Our target is a dienelactone hydrolase from Burkholderiaceae. The site we are looking at spans several helices and their neighbouring loops, and the binder is a nanobody.

Here is the target: MEFSSRWIDIPAHDGGHFQGYLALPPGGTGPGLLVLQEIFGVNAHIRGVAEQYAAQGYVVLAPDLFWRTSPRLEIGYHGVERVRANELYDQMDKDLALADVSSAAAQLRTLPEIRGKVAAVGFCLGGWLTYAAAAAHVIDIGVSYYGGGIQDALHLADDIVAPMQFHFGEIDPHVPITIASQLRTAFEGRDAEVHTYPEADHGFNCWERETYHPASATLAHERALRFLDQHDLRSMGSAR

And here is the starting nanobody: EVQLVESGGGLVQAGGSLRLSCVASGITLGLALMAWYRQPPGNERDWVATIIGGNTFYADSVKGRFTVSRDNAKNTLYLQMNSLEPEDTATYYCWDVLRGIWGQGTLVTVSS

Computed backbone of the complex, before any changes:
Amino acid sequence: MEFSSRWIDIPAHDGGHFQGYLALPPGGTGPGLLVLQEIFGVNAHIRGVAEQYAAQGYVVLAPDLFWRTSPRLEIGYHGVERVRANELYDQMDKDLALADVSSAAAQLRTLPEIRGKVAAVGFCLGGWLTYAAAAAHVIDIGVSYYGGGIQDALHLADDIVAPMQFHFGEIDPHVPITIASQLRTAFEGRDAEVHTYPEADHGFNCWERETYHPASATLAHERALRFLDQHDLRSMGSAR
Amino acid sequence: EVQLVESGGGLVQAGGSLRLSCVASGITLGLALMAWYRQPPGNERDWVATIIGGNTFYADSVKGRFTVSRDNAKNTLYLQMNSLEPEDTATYYCWDVLRGIWGQGTLVTVSS
Repeated sequence: MEFSSRWIDIPAHDGGHFQGYLALPPGGTGPGLLVLQEIFGVNAHIRGVAEQYAAQGYVVLAPDLFWRTSPRLEIGYHGVERVRANELYDQMDKDLALADVSSAAAQLRTLPEIRGKVAAVGFCLGGWLTYAAAAAHVIDIGVSYYGGGIQDALHLADDIVAPMQFHFGEIDPHVPITIASQLRTAFEGRDAEVHTYPEADHGFNCWERETYHPASATLAHERALRFLDQHDLRSMGSAR
Repeated sequence: EVQLVESGGGLVQAGGSLRLSCVASGITLGLALMAWYRQPPGNERDWVATIIGGNTFYADSVKGRFTVSRDNAKNTLYLQMNSLEPEDTATYYCWDVLRGIWGQGTLVTVSS
């Protein structure tokens, strides 16, 4: 499982530049994948997720969505740092964050290493951004983990043509489990999967946190890999 | 209170051009995620183009022929349509995606 990684510059839509963590697969080329951060930054966990997918043949970019506060900001999971992370999340300009995601997608599509489509996998904040980016036709395939706020934007489902996969923990106090049935209804008859995990909390994929649930994380990751593979990211599909 | 009003549609011959406008009131367009959709007669709405901040995205069927833009001083979204084909005949709608607000539409008819 040999990959290489570096930070690259991403031109922002409004004239600045920000960075993203780029992880290249052992073969150096492949389909594109955005890994979209939680409220803690492009930290060890998010870089680790990027590396997981690079080992599977993806050209992975994890954009730093906190760059407007401070470049490469990482926030801890506990105590006062957790309070700060929640405050940054509550204060985030979602239009601006989504514009930065769209700039990252555009940058990824231009890399000479890209062969085929661009998908996104996102967690918490990134789970919401994955859903919104699909509605904006920025990405070709979306995998969303425990995206808070999707329940307030179900109207976006009508405009998503990309295949979508959603993962929710059934004991998550931040994302009501009723979202799973709402999404199944909104995507009925379309290329979407909604998975729930009986013993999983918010952040069940993060192996750096006490909420990590290995059985659920392993199963969700296997489902994500199969879903991405089933949709042939190497073909030149487009939304109509 | 919030309204999007499209204009600029009409009858045009194949190969011609039209510029559609979408004027927003009750909101400031700014960086908002805006889209153009079209509904051909007897069919469902199809995505045409998206603009978010300064980034633009296009359906394959219109790439190279259509250009979306915005003028924030006039609070207006534009769709420049060149090299029009009969298949481009549709009612065109602008849409504020995150707020869930549609315009009333403007009809474009492209004659062969």

Numbering runs sequentially along each chain, without an antibody scheme. At the outset, the nanobody's CDR2 loop lies against target Ala99, Ser102, Ser103, Ala136 and Val138. CDR1 reaches target His13, Leu96 and Ala136, while CDR3 and the framework between them meet His137, His155 and Asp159. All the structures and binding effects we discuss are computed, and only experiments could confirm them.

## Mutant 1: position 52

Glutamine in place of Ile52: predicted binding deteriorates sharply versus the starting design. This CDR2 isoleucine rests against target Ala99 and Ser102, and with glutamine no reliable bound arrangement emerges. A polar amide may be a poor substitute for that compact hydrocarbon.

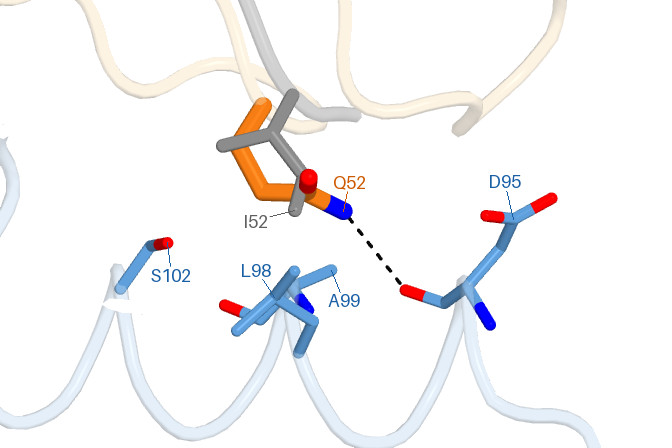
Glutamine (orange) in place of Ile52 (gray), with target Asp95, Leu98, Ala99 and Ser102 in blue. Throughout, dashed lines are the polar contacts of just the one model drawn; a bond that most other predictions lack is treated as absent in the text.

## Mutant 2: position 100

With asparagine in place of Gly100, the complex is likely about as tight as the starting one. The CDR3 glycine only grazes target His155, whereas asparagine packs against it, and binder Leu98 gains contact with target Trp128. Extra contacts need not bring a benefit, and glycine stays.

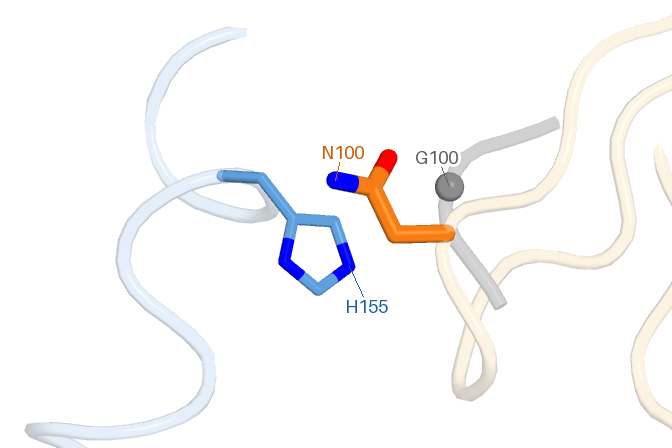
Asparagine in place of Gly100, beside target His155.

## Mutant 3: position 50

With leucine in place of Thr50, predicted affinity falls steeply. This CDR2 threonine touches target Ala136 and hydrogen-bonds to its backbone. Leucine is bigger and has no hydroxyl, which may be why the mutant cannot be placed with confidence.

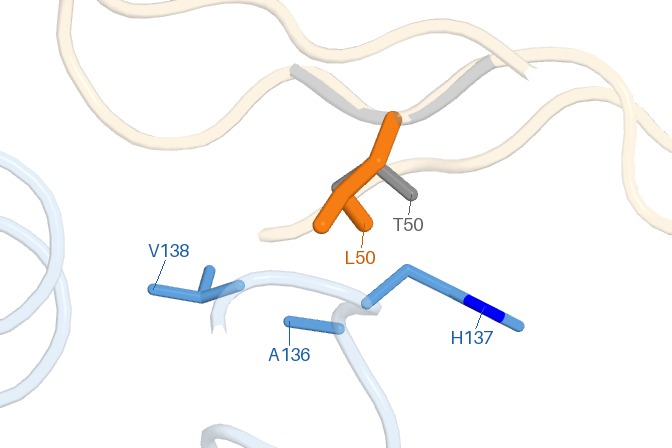
Leucine in place of Thr50, overlaid on the earlier pose near target Ala136, His137 and Val138.

## Mutant 4: positions 52 and 55

Grafting on arginine in place of Ile52 and glutamate in place of Asn55 is expected to loosen the nanobody's grip greatly. Asn55, in CDR2, hydrogen-bonds to target Ser102, Ser103 and the backbone of Ala99. The mutant has no convincing pose. Long, charged side chains may fit this neutral patch badly, though we cannot separate their effects.

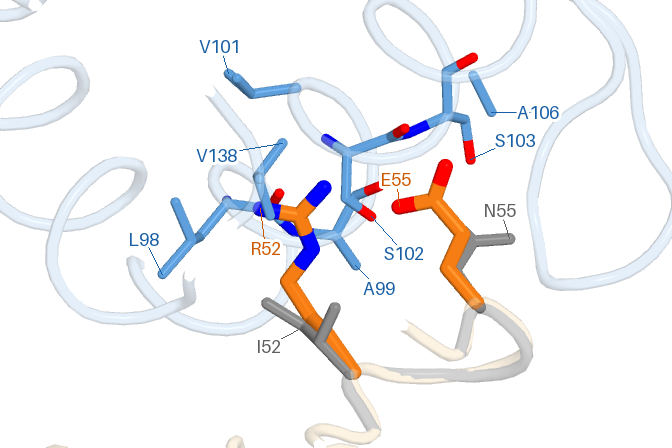
Arginine in place of Ile52 and glutamate in place of Asn55, overlaid on the earlier pose near target Ala99, Ser102 and Ser103.

## Mutant 5: positions 52 and 100

Tyrosine in place of Ile52, with valine in place of Gly100: computed binding deteriorates badly, and the pose becomes uncertain. The ring may crowd target Ala99 and Ser102, where isoleucine fits, but valine could also strain CDR3 near target His155.

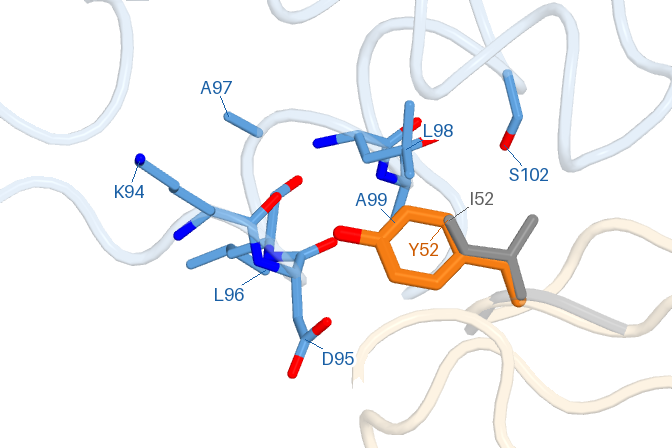
Tyrosine in place of Ile52, overlaid on the earlier pose near target Leu98, Ala99 and Ser102.

## Mutant 6: position 50

The complex with tyrosine in place of Thr50 is likely far looser than the starting one, and has no dependable structure. Tyrosine offers a hydroxyl, but presumably too far out to replace threonine's bond to the target's Ala136 backbone. Together with leucine, it suggests that room here is limited.

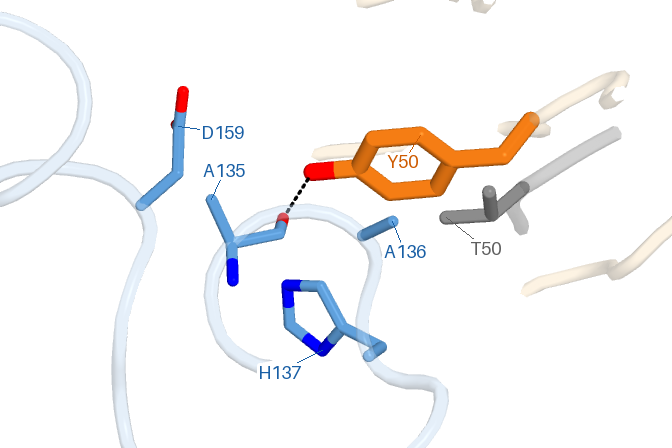
Tyrosine in place of Thr50, with target Ala135, Ala136, His137 and Asp159.

## Mutant 7: positions 52 and 59

With glutamate in place of Ile52 and valine in place of Ala59, modelled affinity drops heavily, and no clear pose remains. Ala59, in CDR2, makes no consistent target contact. That makes a charge pressed against target Ala99 the likelier cause, although valine may contribute.

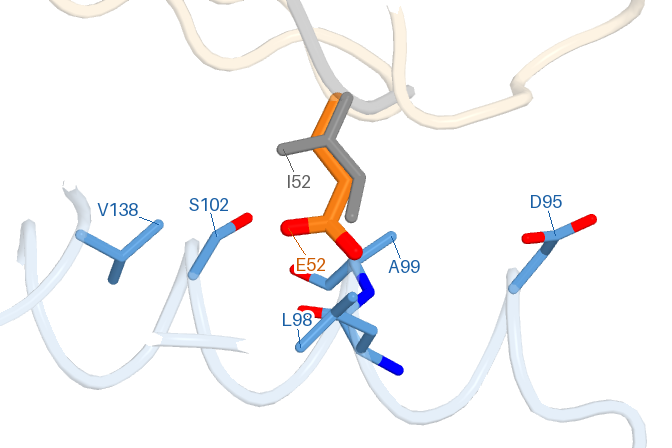
Glutamate in place of Ile52, overlaid on the earlier pose near target Asp95, Ala99 and Ser102.

## Mutant 8: position 52

Introducing only arginine in place of Ile52 greatly loosens the predicted grip. The packing against target Ala99 and Ser102 gives way to an uncertain pose, so arginine does harm even with binder Asn55 intact. This spot seems to prefer a modest aliphatic side chain.

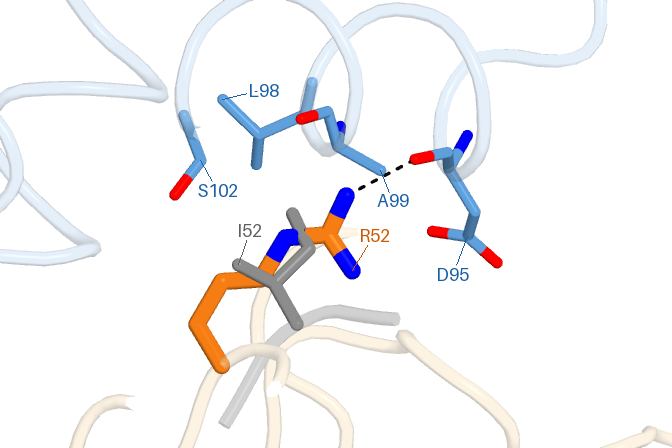
Arginine in place of Ile52, with target Asp95, Leu98, Ala99 and Ser102.

## Mutant 9: positions 57 and 97

Tryptophan in place of Phe57, with threonine in place of Val97: predicted binding deteriorates severely. Phe57, in CDR2, leans on target Ser102 and Val138, while the backbone of CDR3's Val97 bonds to target His155. The mutant finds no trustworthy placement, and either the larger ring or the added polarity could be responsible.

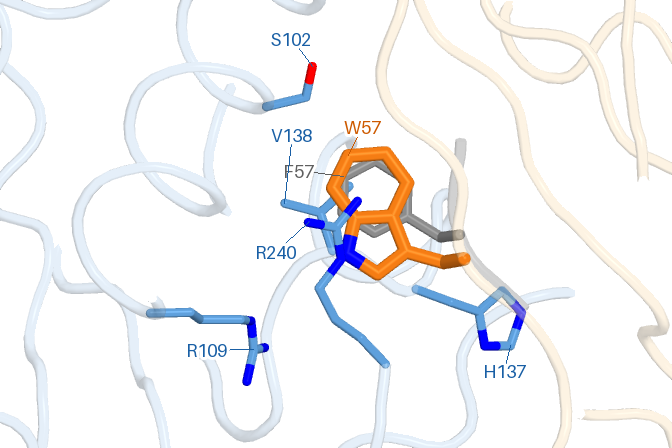
Tryptophan in place of Phe57, with target Ser102, His137 and Val138.

## Mutant 10: position 97

The complex with aspartate in place of Val97 is likely looser than with the starting nanobody, still the best design so far. The backbone bond to target His155 disappears, and the binder adopts a different pose, with aspartate bonding to target Ser102. Perhaps the original setting, near target Asp159, disfavors another acid.

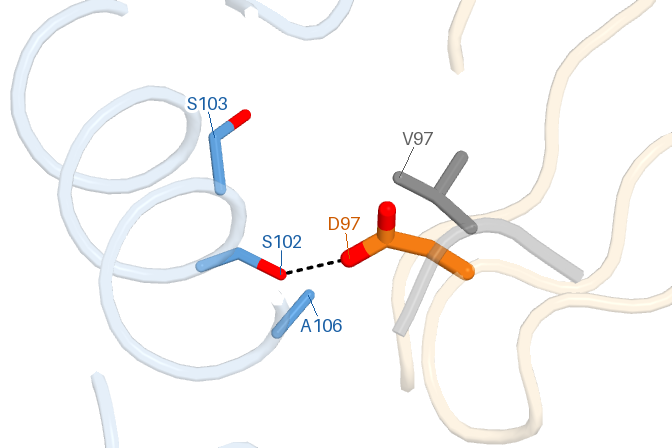
Aspartate in place of Val97 near target Ser102, Ser103 and Ala106, with the old binder overlaid on the new pose.

## Mutant 11: position 57

With leucine in place of Phe57, predicted affinity increases greatly. Leucine gives up the ring's contact with target Ser102 but keeps Val138, and the backbone of binder Gly54 gains a hydrogen bond to target His13. A smaller hydrophobic side chain may let CDR2 settle more comfortably. We carry this mutation forward.

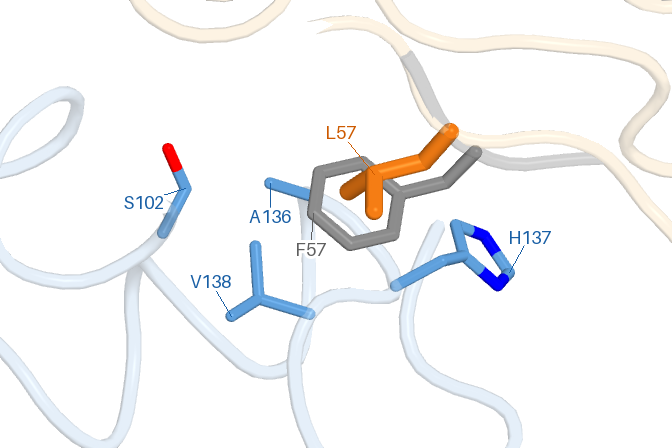
Leucine in place of Phe57, with target Ser102, Ala136, His137 and Val138.

## Mutant 12: position 57

Putting glutamine in place of Leu57 on the best design so far loosens its modelled grip. Contact shifts from target Val138 to His137, and binder Asn55 loses its bonds to target Ser103 and the Ala99 backbone. Binder Leu33 and Ile52 gain packing on target Leu98 and Ser102 respectively, apparently too little compensation. Leucine stays.

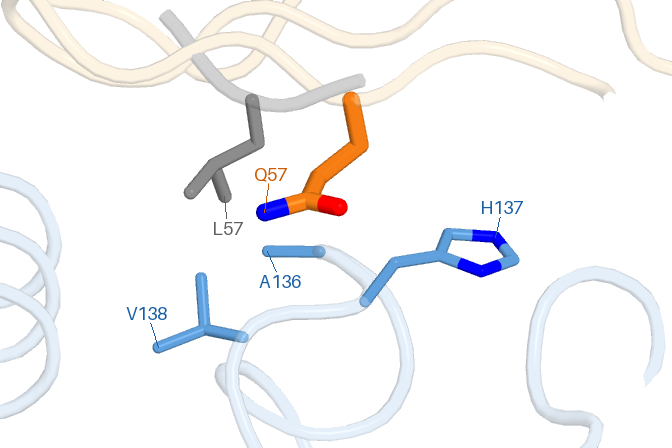
Glutamine in place of Leu57, with target Ala136, His137 and Val138.

## Mutant 13: positions 32 and 54

Arginine in place of Ala32, with asparagine in place of Gly54: predicted binding improves over the best design so far. In CDR1, alanine hardly reaches target Asp95, whereas arginine lies against it, bringing a complementary charge. In CDR2, asparagine keeps the backbone bond to target His13, packs against that residue and adds a bond to its backbone. Binder Leu98 also picks up target Lys94 and Asp95. We cannot credit either mutation alone, and both go forward.

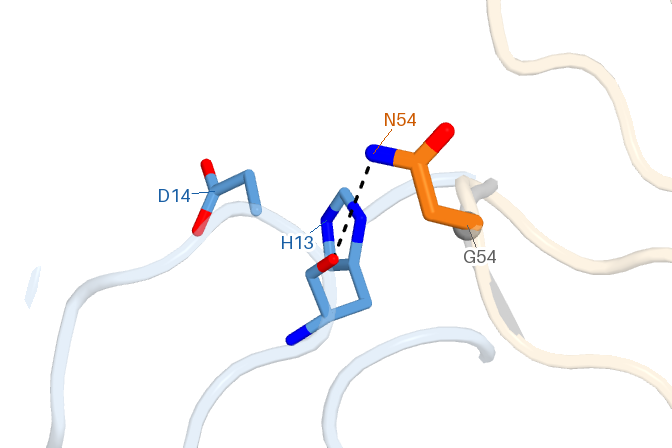
Asparagine in place of Gly54, beside target His13 and Asp14.

## Mutant 14: positions 32 and 54

With serine in place of Arg32 and aspartate in place of Asn54, the complex is likely much looser than with the best design so far. Serine merely brushes target Asp95, binder Arg99 loses its salt bridge to that residue, and binder Leu98 loses target Lys94 and Asp95. The new aspartate also lacks the bond to the target's His13 backbone. The losses cluster around Asp95, hinting at arginine's importance without isolating it.

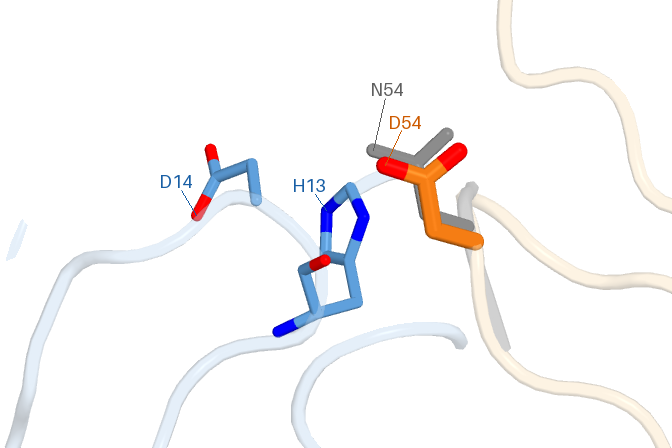
Aspartate in place of Asn54, beside target His13 and Asp14.

## Mutant 15: position 95

With histidine in place of Trp95, computed affinity increases. The CDR3 tryptophan packs against target His155 and Asp159 and hydrogen-bonds to the latter; histidine keeps just the hydrogen bond. Binder Val97 loses its backbone bond to target His155, while binder Leu98 gains target Leu156. A smaller polar ring may suit the acid and let the loop resettle. Histidine is carried forward.

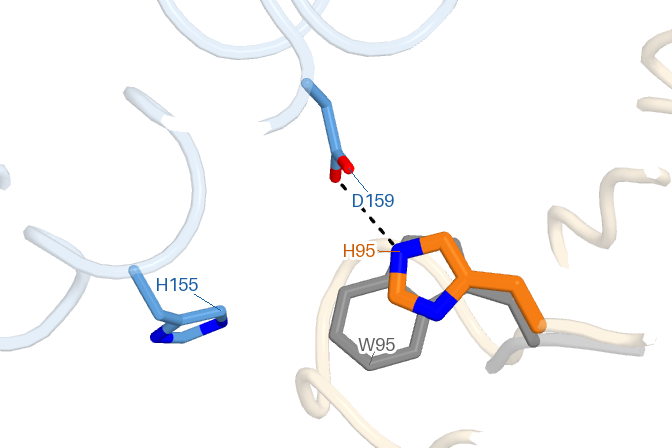
Histidine in place of Trp95, with target His155 and Asp159.

## Mutant 16: position 54

Grafting only aspartate in place of Asn54 onto the best design so far leaves its predicted grip about the same. The side-chain bond to the target's His13 backbone goes, but the packing and the binder's own backbone bond remain. This points to losing Arg32 as the main problem in mutant 14, although the background now includes His95. Asparagine stays.

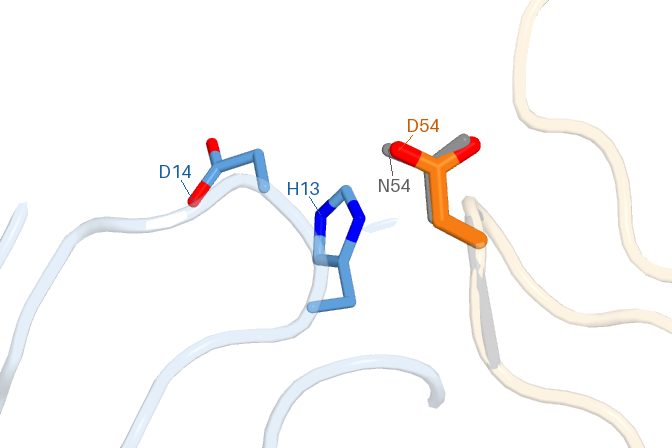
Aspartate in place of Asn54, with target His13 and Asp14.

## Mutant 17: position 54

Proline in place of Asn54: predicted binding deteriorates versus the best design so far. Proline still touches target His13 but makes neither hydrogen bond. Since aspartate is tolerated, the likely cost is the binder's backbone bond, as proline has no backbone NH and also constrains the loop.

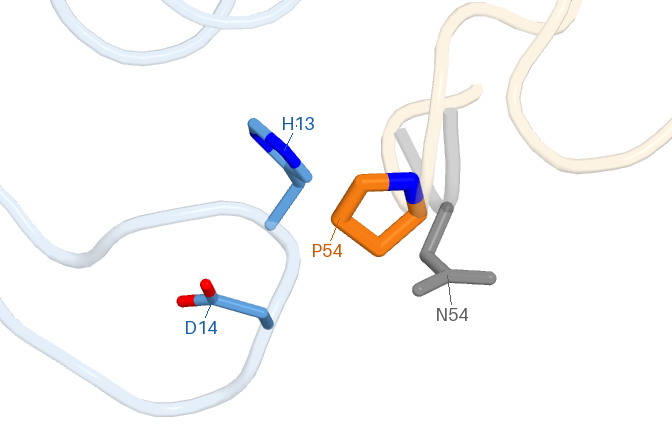
Proline in place of Asn54, beside target His13 and Asp14.

## What this target wants

The best design overall carries arginine in place of Ala32, asparagine in place of Gly54, leucine in place of Phe57 and histidine in place of Trp95. It is predicted to bind far better than the start, with a confidently modelled interface.

Here is its sequence: EVQLVESGGGLVQAGGSLRLSCVASGITLGLRLMAWYRQPPGNERDWVATIIGNNTLYADSVKGRFTVSRDNAKNTLYLQMNSLEPEDTATYYCHDVLRGIWGQGTLVTVSS

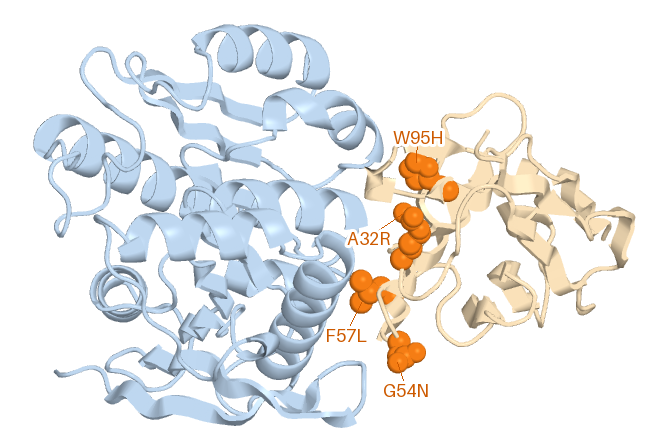
The final complex, with the target pale blue, the binder pale orange and the side chains that differ from the start as orange spheres.

In CDR2, the predictions favor compact side chains: Thr50 bonding to the target's Ala136 backbone, and aliphatic Ile52 and Leu57 against target Ala99 and Val138. They favor keeping Asn55's bonds to target Ala99, Ser102 and Ser103, and a residue at binder position 54, such as asparagine or aspartate, whose backbone can bond to target His13.

Elsewhere, they favor binder Arg32 beside target Asp95, and the small polar ring of binder His95 at target Asp159. Hydrophobic Val97 and Leu98 in CDR3 cover target Ala135, Trp128 and Leu156, while framework Tyr37 and Trp47, never varied here, hold target His137.

The predictions steer us away from bulk at binder position 50, polar or charged replacements at 52, proline at 54, an aromatic ring or an amide at 57, and an acid at 97.